# Designing a nanobody against SlyA

The target is SlyA, a bacterial transcriptional regulator, and the binder is a 116-residue nanobody.

Target sequence: MRTKINPDSFGFLISDIGRLSRGVFEREIEAAELPVTAAEARVLAHMARCGATRQHMLAESLGMTPMSLTGFLDRLEAAELIARTADPNDRRAKIASLTPRANDILSQIAQAGARVETIISEGLTPEQWQTFRATALTLRQNLSASRGATCKSEAAE

Starting nanobody: QVQLVESGGGLVQPGGRLRLSCAASGFDLSLFNVQWYRQSPGTERELVAAIMAGRDNTDYGDSVKGRFTISRDNAKTTVYLEMNSLKPEDTATYYCSASGGLFEYWGRGTQVTVSS

This is the structural model for those sequences.
Amino acid sequence: MRTKINPDSFGFLISDIGRLSRGVFEREIEAAELPVTAAEARVLAHMARCGATRQHMLAESLGMTPMSLTGFLDRLEAAELIARTADPNDRRAKIASLTPRANDILSQIAQAGARVETIISEGLTPEQWQTFRATALTLRQNLSASRGATCKSEAAE
Amino acid sequence: QVQLVESGGGLVQPGGRLRLSCAASGFDLSLFNVQWYRQSPGTERELVAAIMAGRDNTDYGDSVKGRFTISRDNAKTTVYLEMNSLKPEDTATYYCSASGGLFEYWGRGTQVTVSS
């Protein structure tokens, strides 16, 4: 069956923007020569976004298998950039959180992220950029209501 | 180590001029979009002006358009707010913020008072 494909459909645009912006971020991290890989930097950035979080929730929101995430967390813990503790409400679960030693690396990761956003927003006005962000927040809220949240704060009671 | 600092506030007569500065230490401000906000006691924080990283495209709040100008210095390490034709309703604490990537940085604010 033949169908007409819209190459600029919403689904393709969002997927492309996500993939391309991740690629730019990874290149910027590698250029910064930090003592973490680009993938590890992405995990650290996500942990900064979410706060202290259960590992399985972190894996889900990162789109990783639990085994893959455990490998990243093992390396980051050995580098003393994160800590893991038992969940007081479920002793089989671990809560992962950043340590103060991550602050300098996170500052460099933030600058890489700012460079990515400068590239993406090239030629836009502040109003165009803010309108896009406000719209994207609404889209994410609509999607979270149907599929669950992207992150969870451990501080929730 | 990492901070954003406003300066240049003060007391000025109606019709007067002031120039506010926003400078970063510990990070490269040229990579960040910068916004000026203002707030008077008992009101919500109001966007005054904004400037994009890269090409320096700008926008202004309706109440200041034509009177205020946001810009970066040649090295792009400092952002200015030039305030002309100041009015008593411009009296507020002015805050600089820098946004981009992972973090949003905020200054502590500088007071601008416009009165006879």
């Amino acid at each position: 069956m033949r169908t007409k494909i819209n190459p600029d459909s919403f689904g393709f645009l969002i997927s492309d923007i996500g993939r391309l912006s991740r690629g730019v971020f990874e290149r910027e991290i590698e250029a910064a020569e930090l003592p973490v890989t680009a993938a590890e930097a992405r995990v650290l950035a996500h942990m900064a976004r979410c706060g202290a979080t259960r590992q399985h929730m972190l894996a889900e929101s990162l789109g990783m298998t639990p085994m893959s995430l455990t490998g990243f967390l093992d390396r980051l813990e050995a580098a003393e950039l994160i800590a893991r503790t038992a969940d007081p409400n479920d002793r089989r679960a671990k809560i992962a959180s950043l340590t103060p030693r991550a602050n300098d690396i996170l500052s460099q990761i933030a600058q890489a992220g700012a460079r990515v956003e400068t590239i993406i927003s090239e030629g836009l006005t502040p109003e165009q950029w803010q309108t896009f962000r406000a719209t994207a927040l609404t889209l994410r809220q609509n999607l979270s209501a149907s599929r669950g949240a992207t992150c969870k704060s451990e501080a929730a009671e | 180590q990492v901070q954003l600092v406003e300066s240049g506030g003060g007391l000025v007569q109606p019709g007067g001029r002031l120039r506010l500065s926003c400078a970063a230490s510990g990070f490269d401000l040229s990579l960040f979009n910068v916004q000026w906000y203002r707030q008077s006691p008992g009101t919500e924080r109001e966007l005054v002006a904004a400037i994009m990283a890269g090409r320096d495209n700008t926008d202004y709040g309706d109440s200041v358009k034509g009177r205020f100008t946001i810009s970066r210095d040649n090295a792009k390490t400092t952002v200015y707010l030039e305030m002309n034709s100041l009015k008593p309703e411009d009296t507020a604490t002015y805050y600089c913020s820098a946004s981009g990537g992972l973090f949003e940085y905020w200054g502590r604010g500088t007071q601008v008072t416009v009165s006879s």

Residues are numbered sequentially along each chain, not by an antibody scheme. The site on the target runs along a helix from L106 to S121, through a turn from E122 to T125, and into the next helix at P126 to Q130, with A45 contributing from elsewhere in the chain. The nanobody meets it with three loops, CDR1, CDR2 and CDR3.

Every structure and effect described here is computed, coming from a prediction model and its rating of the interface rather than from experiment. Each round makes one edit to the nanobody and compares the result with the template, the best design so far.

## CDR2 and CDR1 at the turn and its helices

Round 1 makes the edit D59H in CDR2. The aspartate rests against target P126 and hydrogen-bonds to the backbone of E127, although this puts it near that residue's own negative charge. The variant ranks far worse than the template. The model cannot place it reliably, so there are no new contacts to read. A carboxylate is a good acceptor for the exposed backbone NH groups at the start of a helix, and that bond may matter more than the repulsion.

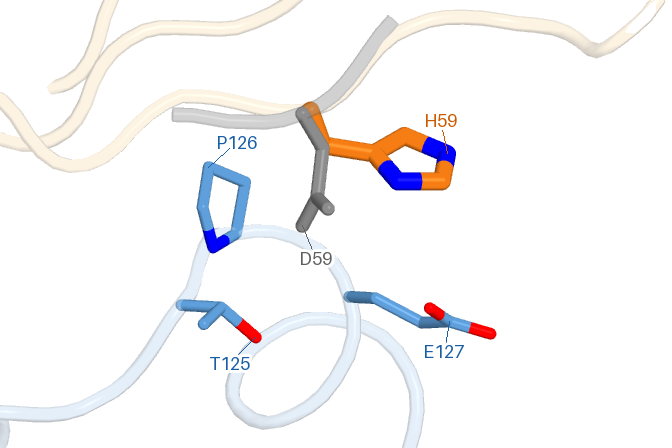
D59H beside target T125, P126 and E127, with the old side chain in gray, the new one in orange and the target's residues in blue. Dashes in these pictures mark polar contacts in a single prediction; a bond that most other predictions lack is treated as absent in the text.

Round 2 turns to CDR1 with L31R. The leucine lies against target R115, and its backbone hydrogen-bonds to T118. This design scores below the template. The backbone bond survives, but the arginine brings a positive charge close to R115, so repulsion probably replaces a useful nonpolar contact.

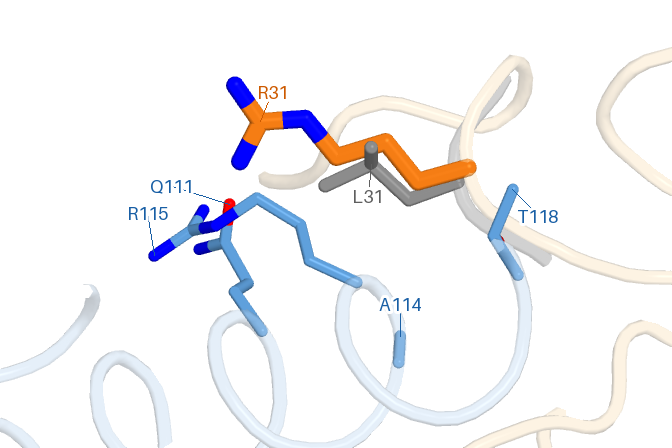
L31R with target Q111, A114, R115 and T118.

In round 3, G54P replaces a CDR2 glycine that only grazes target T118. The result is a far poorer predicted binder, with no dependable placement on the target. Glycine permits backbone angles that proline's ring forbids, so the edit may distort the loop.

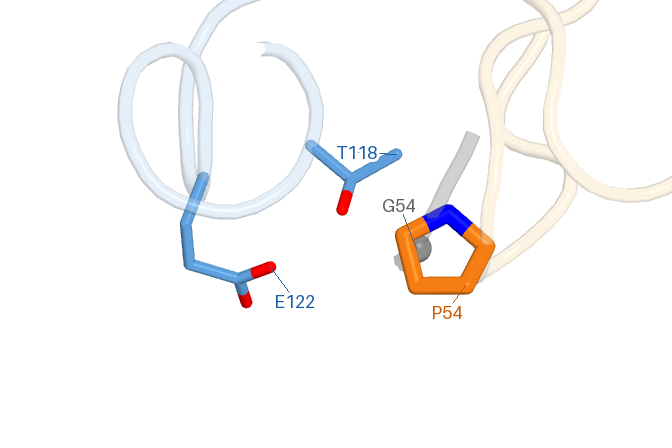
G54P near target T118 and E122.

Next door, R55 lies against target E122 and forms a salt bridge with it. Round 4 tries R55Y, which ranks about level with the template and is not kept. The tyrosine also lies against E122 and hydrogen-bonds to it. A neutral polar contact apparently serves as well as the charge pair.

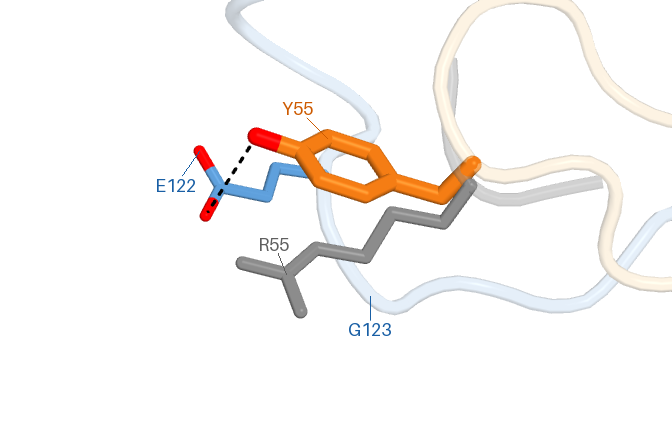
R55Y with target E122 and G123.

Round 5 tests D59M, again removing the aspartate that touches target P126 and bonds to the E127 backbone. The methionine version ranks worse, and its position on the target is uncertain. Like histidine, methionine removes the clash of charges without any benefit, which suggests that the short, hydrogen-bonding aspartate earns its place.

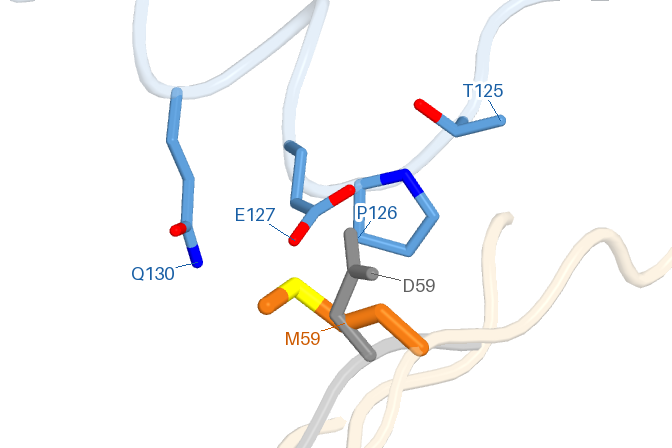
D59M among target T125, P126, E127 and Q130.

Round 6 brings L31F, at the leucine that contacts target R115 and bonds through its backbone to T118. This design is predicted to bind more tightly and becomes the template. The phenylalanine keeps both interactions and also reaches target A114. A broad, uncharged ring likely covers this helix face more fully than leucine, without the repulsion that arginine brings.

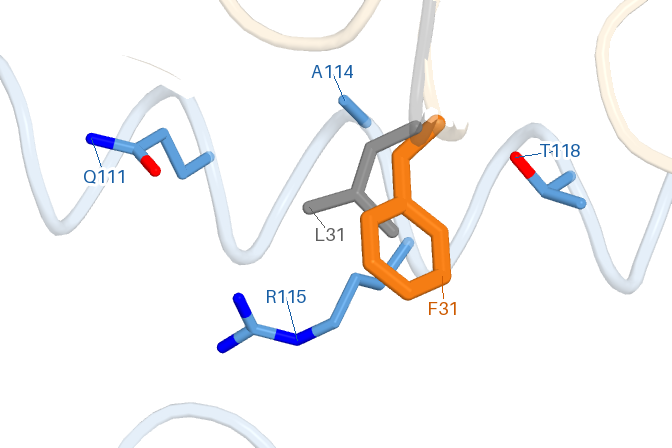
L31F against target Q111, A114, R115 and T118.

## Small residues facing the long helix

Round 7 moves to CDR3 with G101K. The glycine's backbone hydrogen-bonds to target E117. The edit scores far below the template, and the model finds no arrangement it trusts. Lysine might seem a natural partner for a glutamate, but a nearby acid does not guarantee a salt bridge. A long, positively charged side chain may suit its other surroundings poorly.

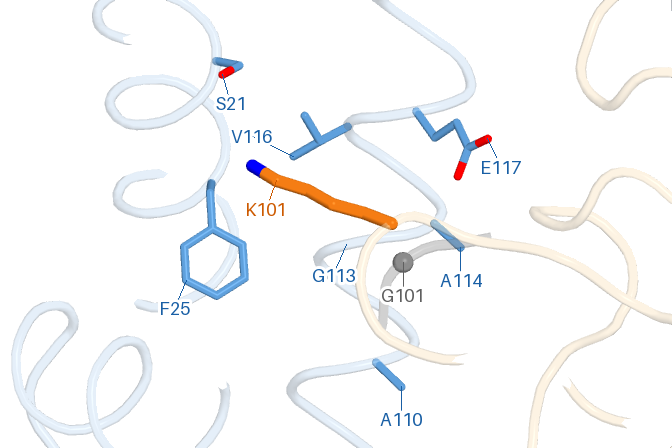
G101K with target S21, F25, A110, G113, A114, V116 and E117.

In round 8, A53V enlarges a CDR2 alanine that sits against target T118. The variant ranks far worse and has no reliable docked structure. Valine branches right beside the backbone, so a plausible reading is that the loop lies too close to the helix to admit the extra bulk.

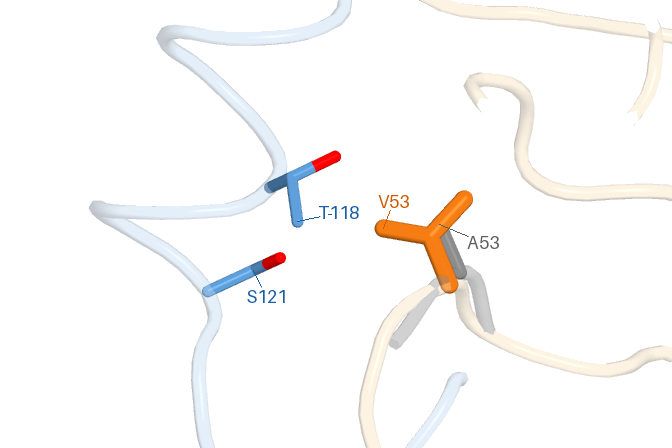
A53V next to target T118 and S121.

Round 9 tries G100H, at a CDR3 glycine that lightly brushes target A110, A114 and E117. Predicted binding is far weaker, and the geometry of the complex is left in doubt. Light contact need not mean spare room: the lack of a side chain may be what lets this loop approach the helix.

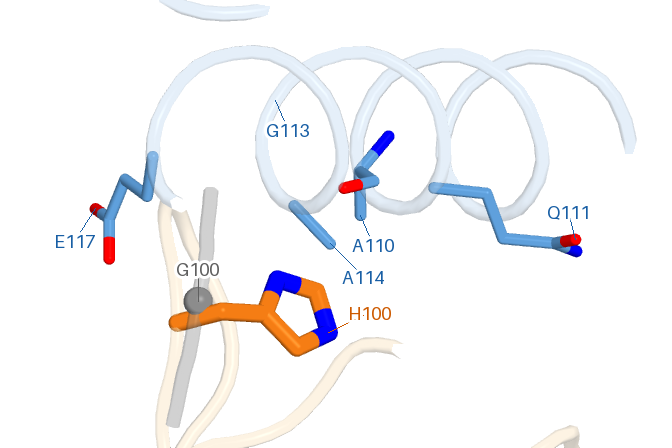
G100H facing target A110, Q111, G113, A114 and E117.

## The turn and the CDR1 and CDR3 side of the site

Round 10 makes R55N, removing the arginine that lies along target E122 and pairs with its charge. The design scores above the template and takes its place. The asparagine hydrogen-bonds to the backbone of target L124, while the binder's N57 loses its bond to the backbone of G123. A short amide that engages the turn's main chain seems to suit this spot better than a long, flexible side chain reaching for an exposed glutamate.

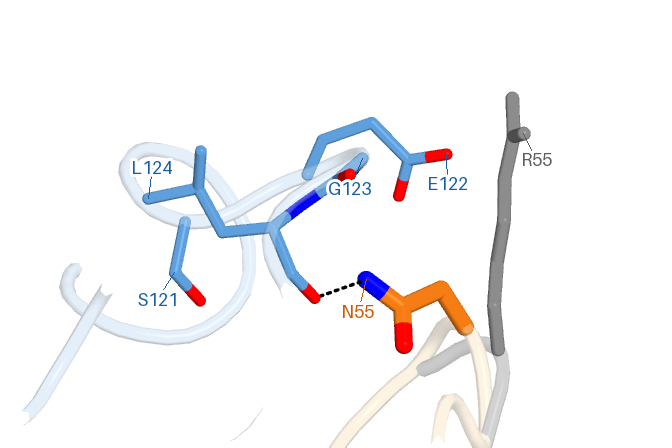
R55N at target S121, E122, G123 and L124.

The edit in round 11 is F27W, at a CDR1 phenylalanine that just reaches target Q111. It gives a poorer predicted binder. The tryptophan makes fuller contact with Q111, so the contacts do not explain the decline. Touching more of the target is not automatically a gain.

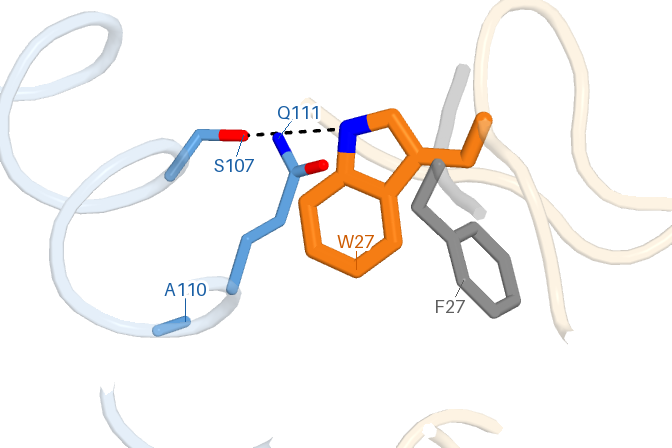
F27W near target S107, A110 and Q111.

Round 12 tests G101R at the glycine whose backbone bonds to target E117. The design ranks far worse. The arginine lies against target F25, G113 and V116, but the bond to E117 is gone, as is the backbone bond from the binder's F31 to target T118. As may be true of lysine, the charge seems ill suited to this largely nonpolar patch, and accommodating it may shift the binder.

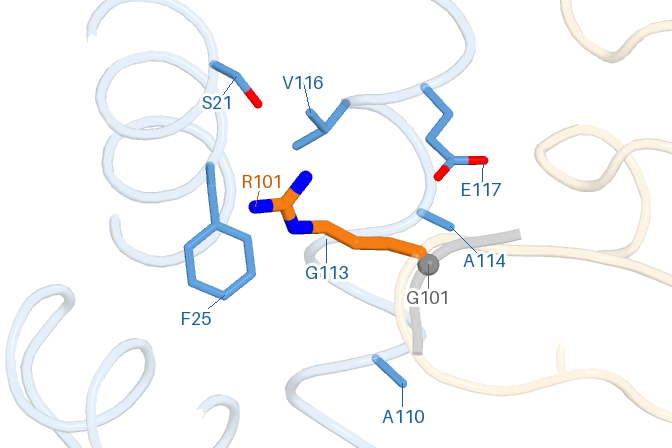
G101R with target S21, F25, A110, G113, A114, V116 and E117.

In round 13, G100D replaces a glycine that now skims only target A114 and E117. This variant scores far below the template and cannot be positioned with confidence. Repulsion from E117 could contribute, but histidine fares badly too, so the simpler inference is that position 100 needs glycine's small size or flexibility.

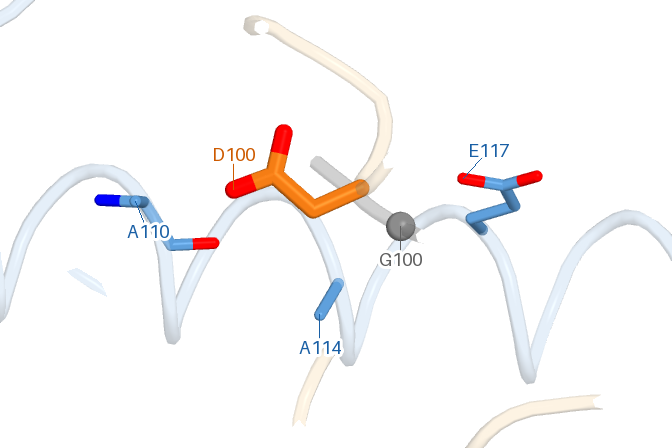
G100D beside target A110, A114 and E117.

## Around target P126

Round 14 introduces N33F in CDR1, where the asparagine makes only marginal contact with target W129. The design is a better predicted binder and becomes the template. The phenylalanine settles against target P126, W129 and Q130. Elsewhere, the binder's F31 trades its backbone bond to target T118 for packing against it, N55 gains a bond to the target S121 backbone, and N57 loses touch with target T125. Proline and tryptophan are good partners for an aromatic ring, so filling this space is the likely source of the gain, perhaps helped by the adjustments around it.

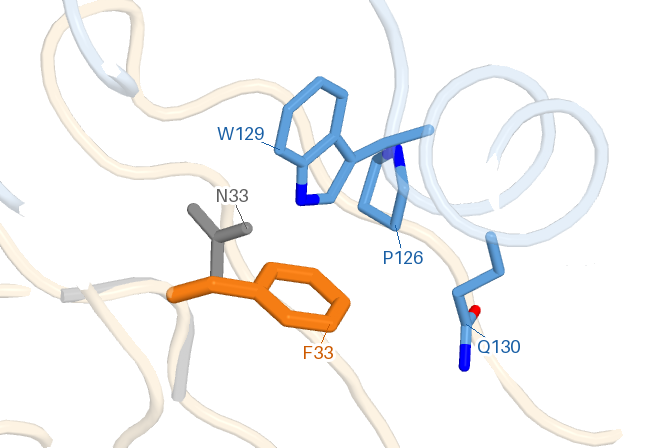
N33F against target P126, W129 and Q130.

Round 15 makes N57T, at a CDR2 asparagine that hydrogen-bonds to the backbone of target L124. The variant is predicted to bind more weakly. The threonine contacts target T125 and P126 but does not make that bond. The binder's N55 and D59 also lose their bonds to the backbones of target S121 and E127, and its F31 loses contact with target T118. The asparagine appears to hold CDR2 in register along the turn.

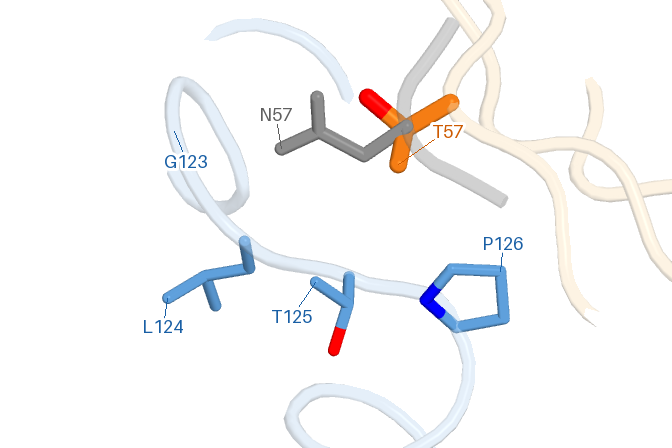
N57T with target G123, L124, T125 and P126.

Round 16 tries M52G, removing a CDR2 side chain that nestles against target T125, P126 and W129. It ranks far worse. The glycine retains only a faint contact with P126, and the binder's N55 no longer bonds to the target S121 backbone. The edit probably leaves a hollow in the nonpolar patch and loosens the loop.

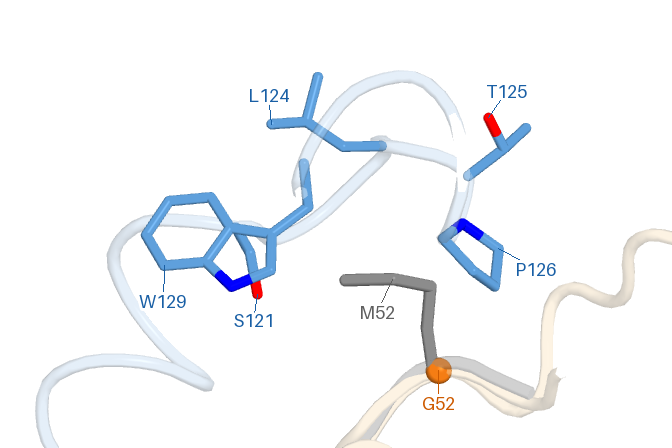
M52G among target S121, L124, T125, P126 and W129.

## The helix face at target E117 and T118

Round 17 places G101Y at the CDR3 glycine that bonds through its backbone to target E117. The design scores about the same as the template, which stays. The tyrosine preserves that bond, lies against target S21, F25 and V116, and hydrogen-bonds to S21, including its backbone. The binder's F27 gains contact with target A110, and its D28 gains a backbone bond to target Q111. Its L102, however, leaves target A45 and A110 for F25, so gains and losses may cancel. Since a large neutral ring fits, size alone is unlikely to explain the lysine and arginine results.

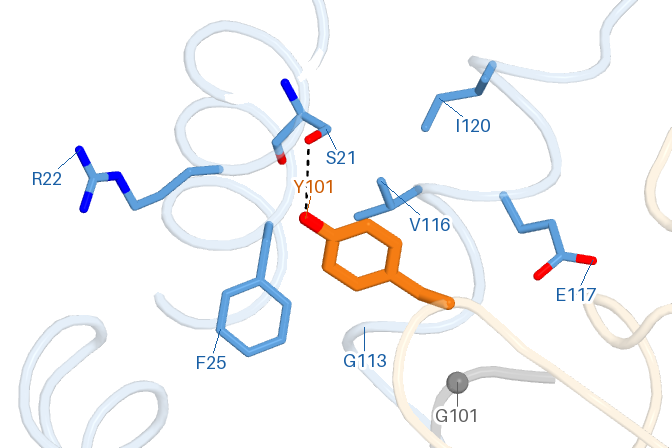
G101Y with target S21, R22, F25, G113, V116, E117 and I120.

In round 18, A53G removes the CDR2 methyl group that rests on target T118. The ranking is essentially unchanged, and the template keeps its alanine. The glycine only brushes target T118 and S121. Taken with the valine result, this suggests that staying small matters more here than the methyl contact does.

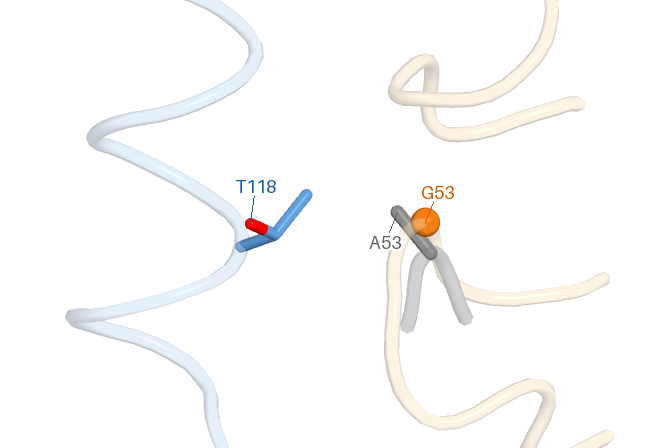
A53G beside target T118.

## The interface as a whole

The best design carries L31F+N33F+R55N. It ranks far better than the starting nanobody, and its interface is predicted with confidence.

Final nanobody: QVQLVESGGGLVQPGGRLRLSCAASGFDLSFFFVQWYRQSPGTERELVAAIMAGNDNTDYGDSVKGRFTISRDNAKTTVYLEMNSLKPEDTATYYCSASGGLFEYWGRGTQVTVSS

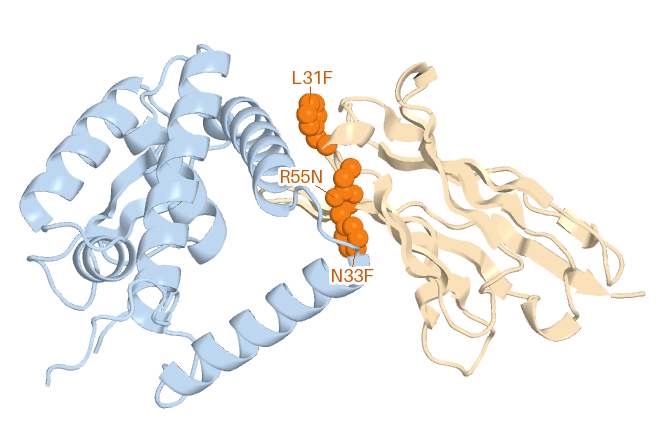
The whole final complex, with the target in pale blue, the binder in pale orange and the side chains that differ from the start as orange spheres.

The predictions favor nonpolar cover on two target patches. One is the helix face at A114, R115 and T118, met by an aromatic ring at binder position 31, with F32 also touching A114. The other surrounds P126 and W129, met by the binder's F33 and M52, with A50 also touching P126. The binder's L102 and F103 cover target A110, though neither is edited in any round.

Along the target's turn, the predictions favor short polar side chains that bond to backbone: asparagine at binder positions 55 and 57, and aspartate at 59, even beside target E127. A salt bridge to target E122 appears dispensable. Close to the long helix, they favor glycine at binder positions 54 and 100, and alanine or glycine at 53. Position 101 accepts glycine or tyrosine, both of which keep the backbone bond to target E117.

The choices to avoid in the binder, on these predictions, are positive charge at 31 or 101, added bulk at 53 or 100, proline at 54, tryptophan at 27, and removal of the side chain at 52.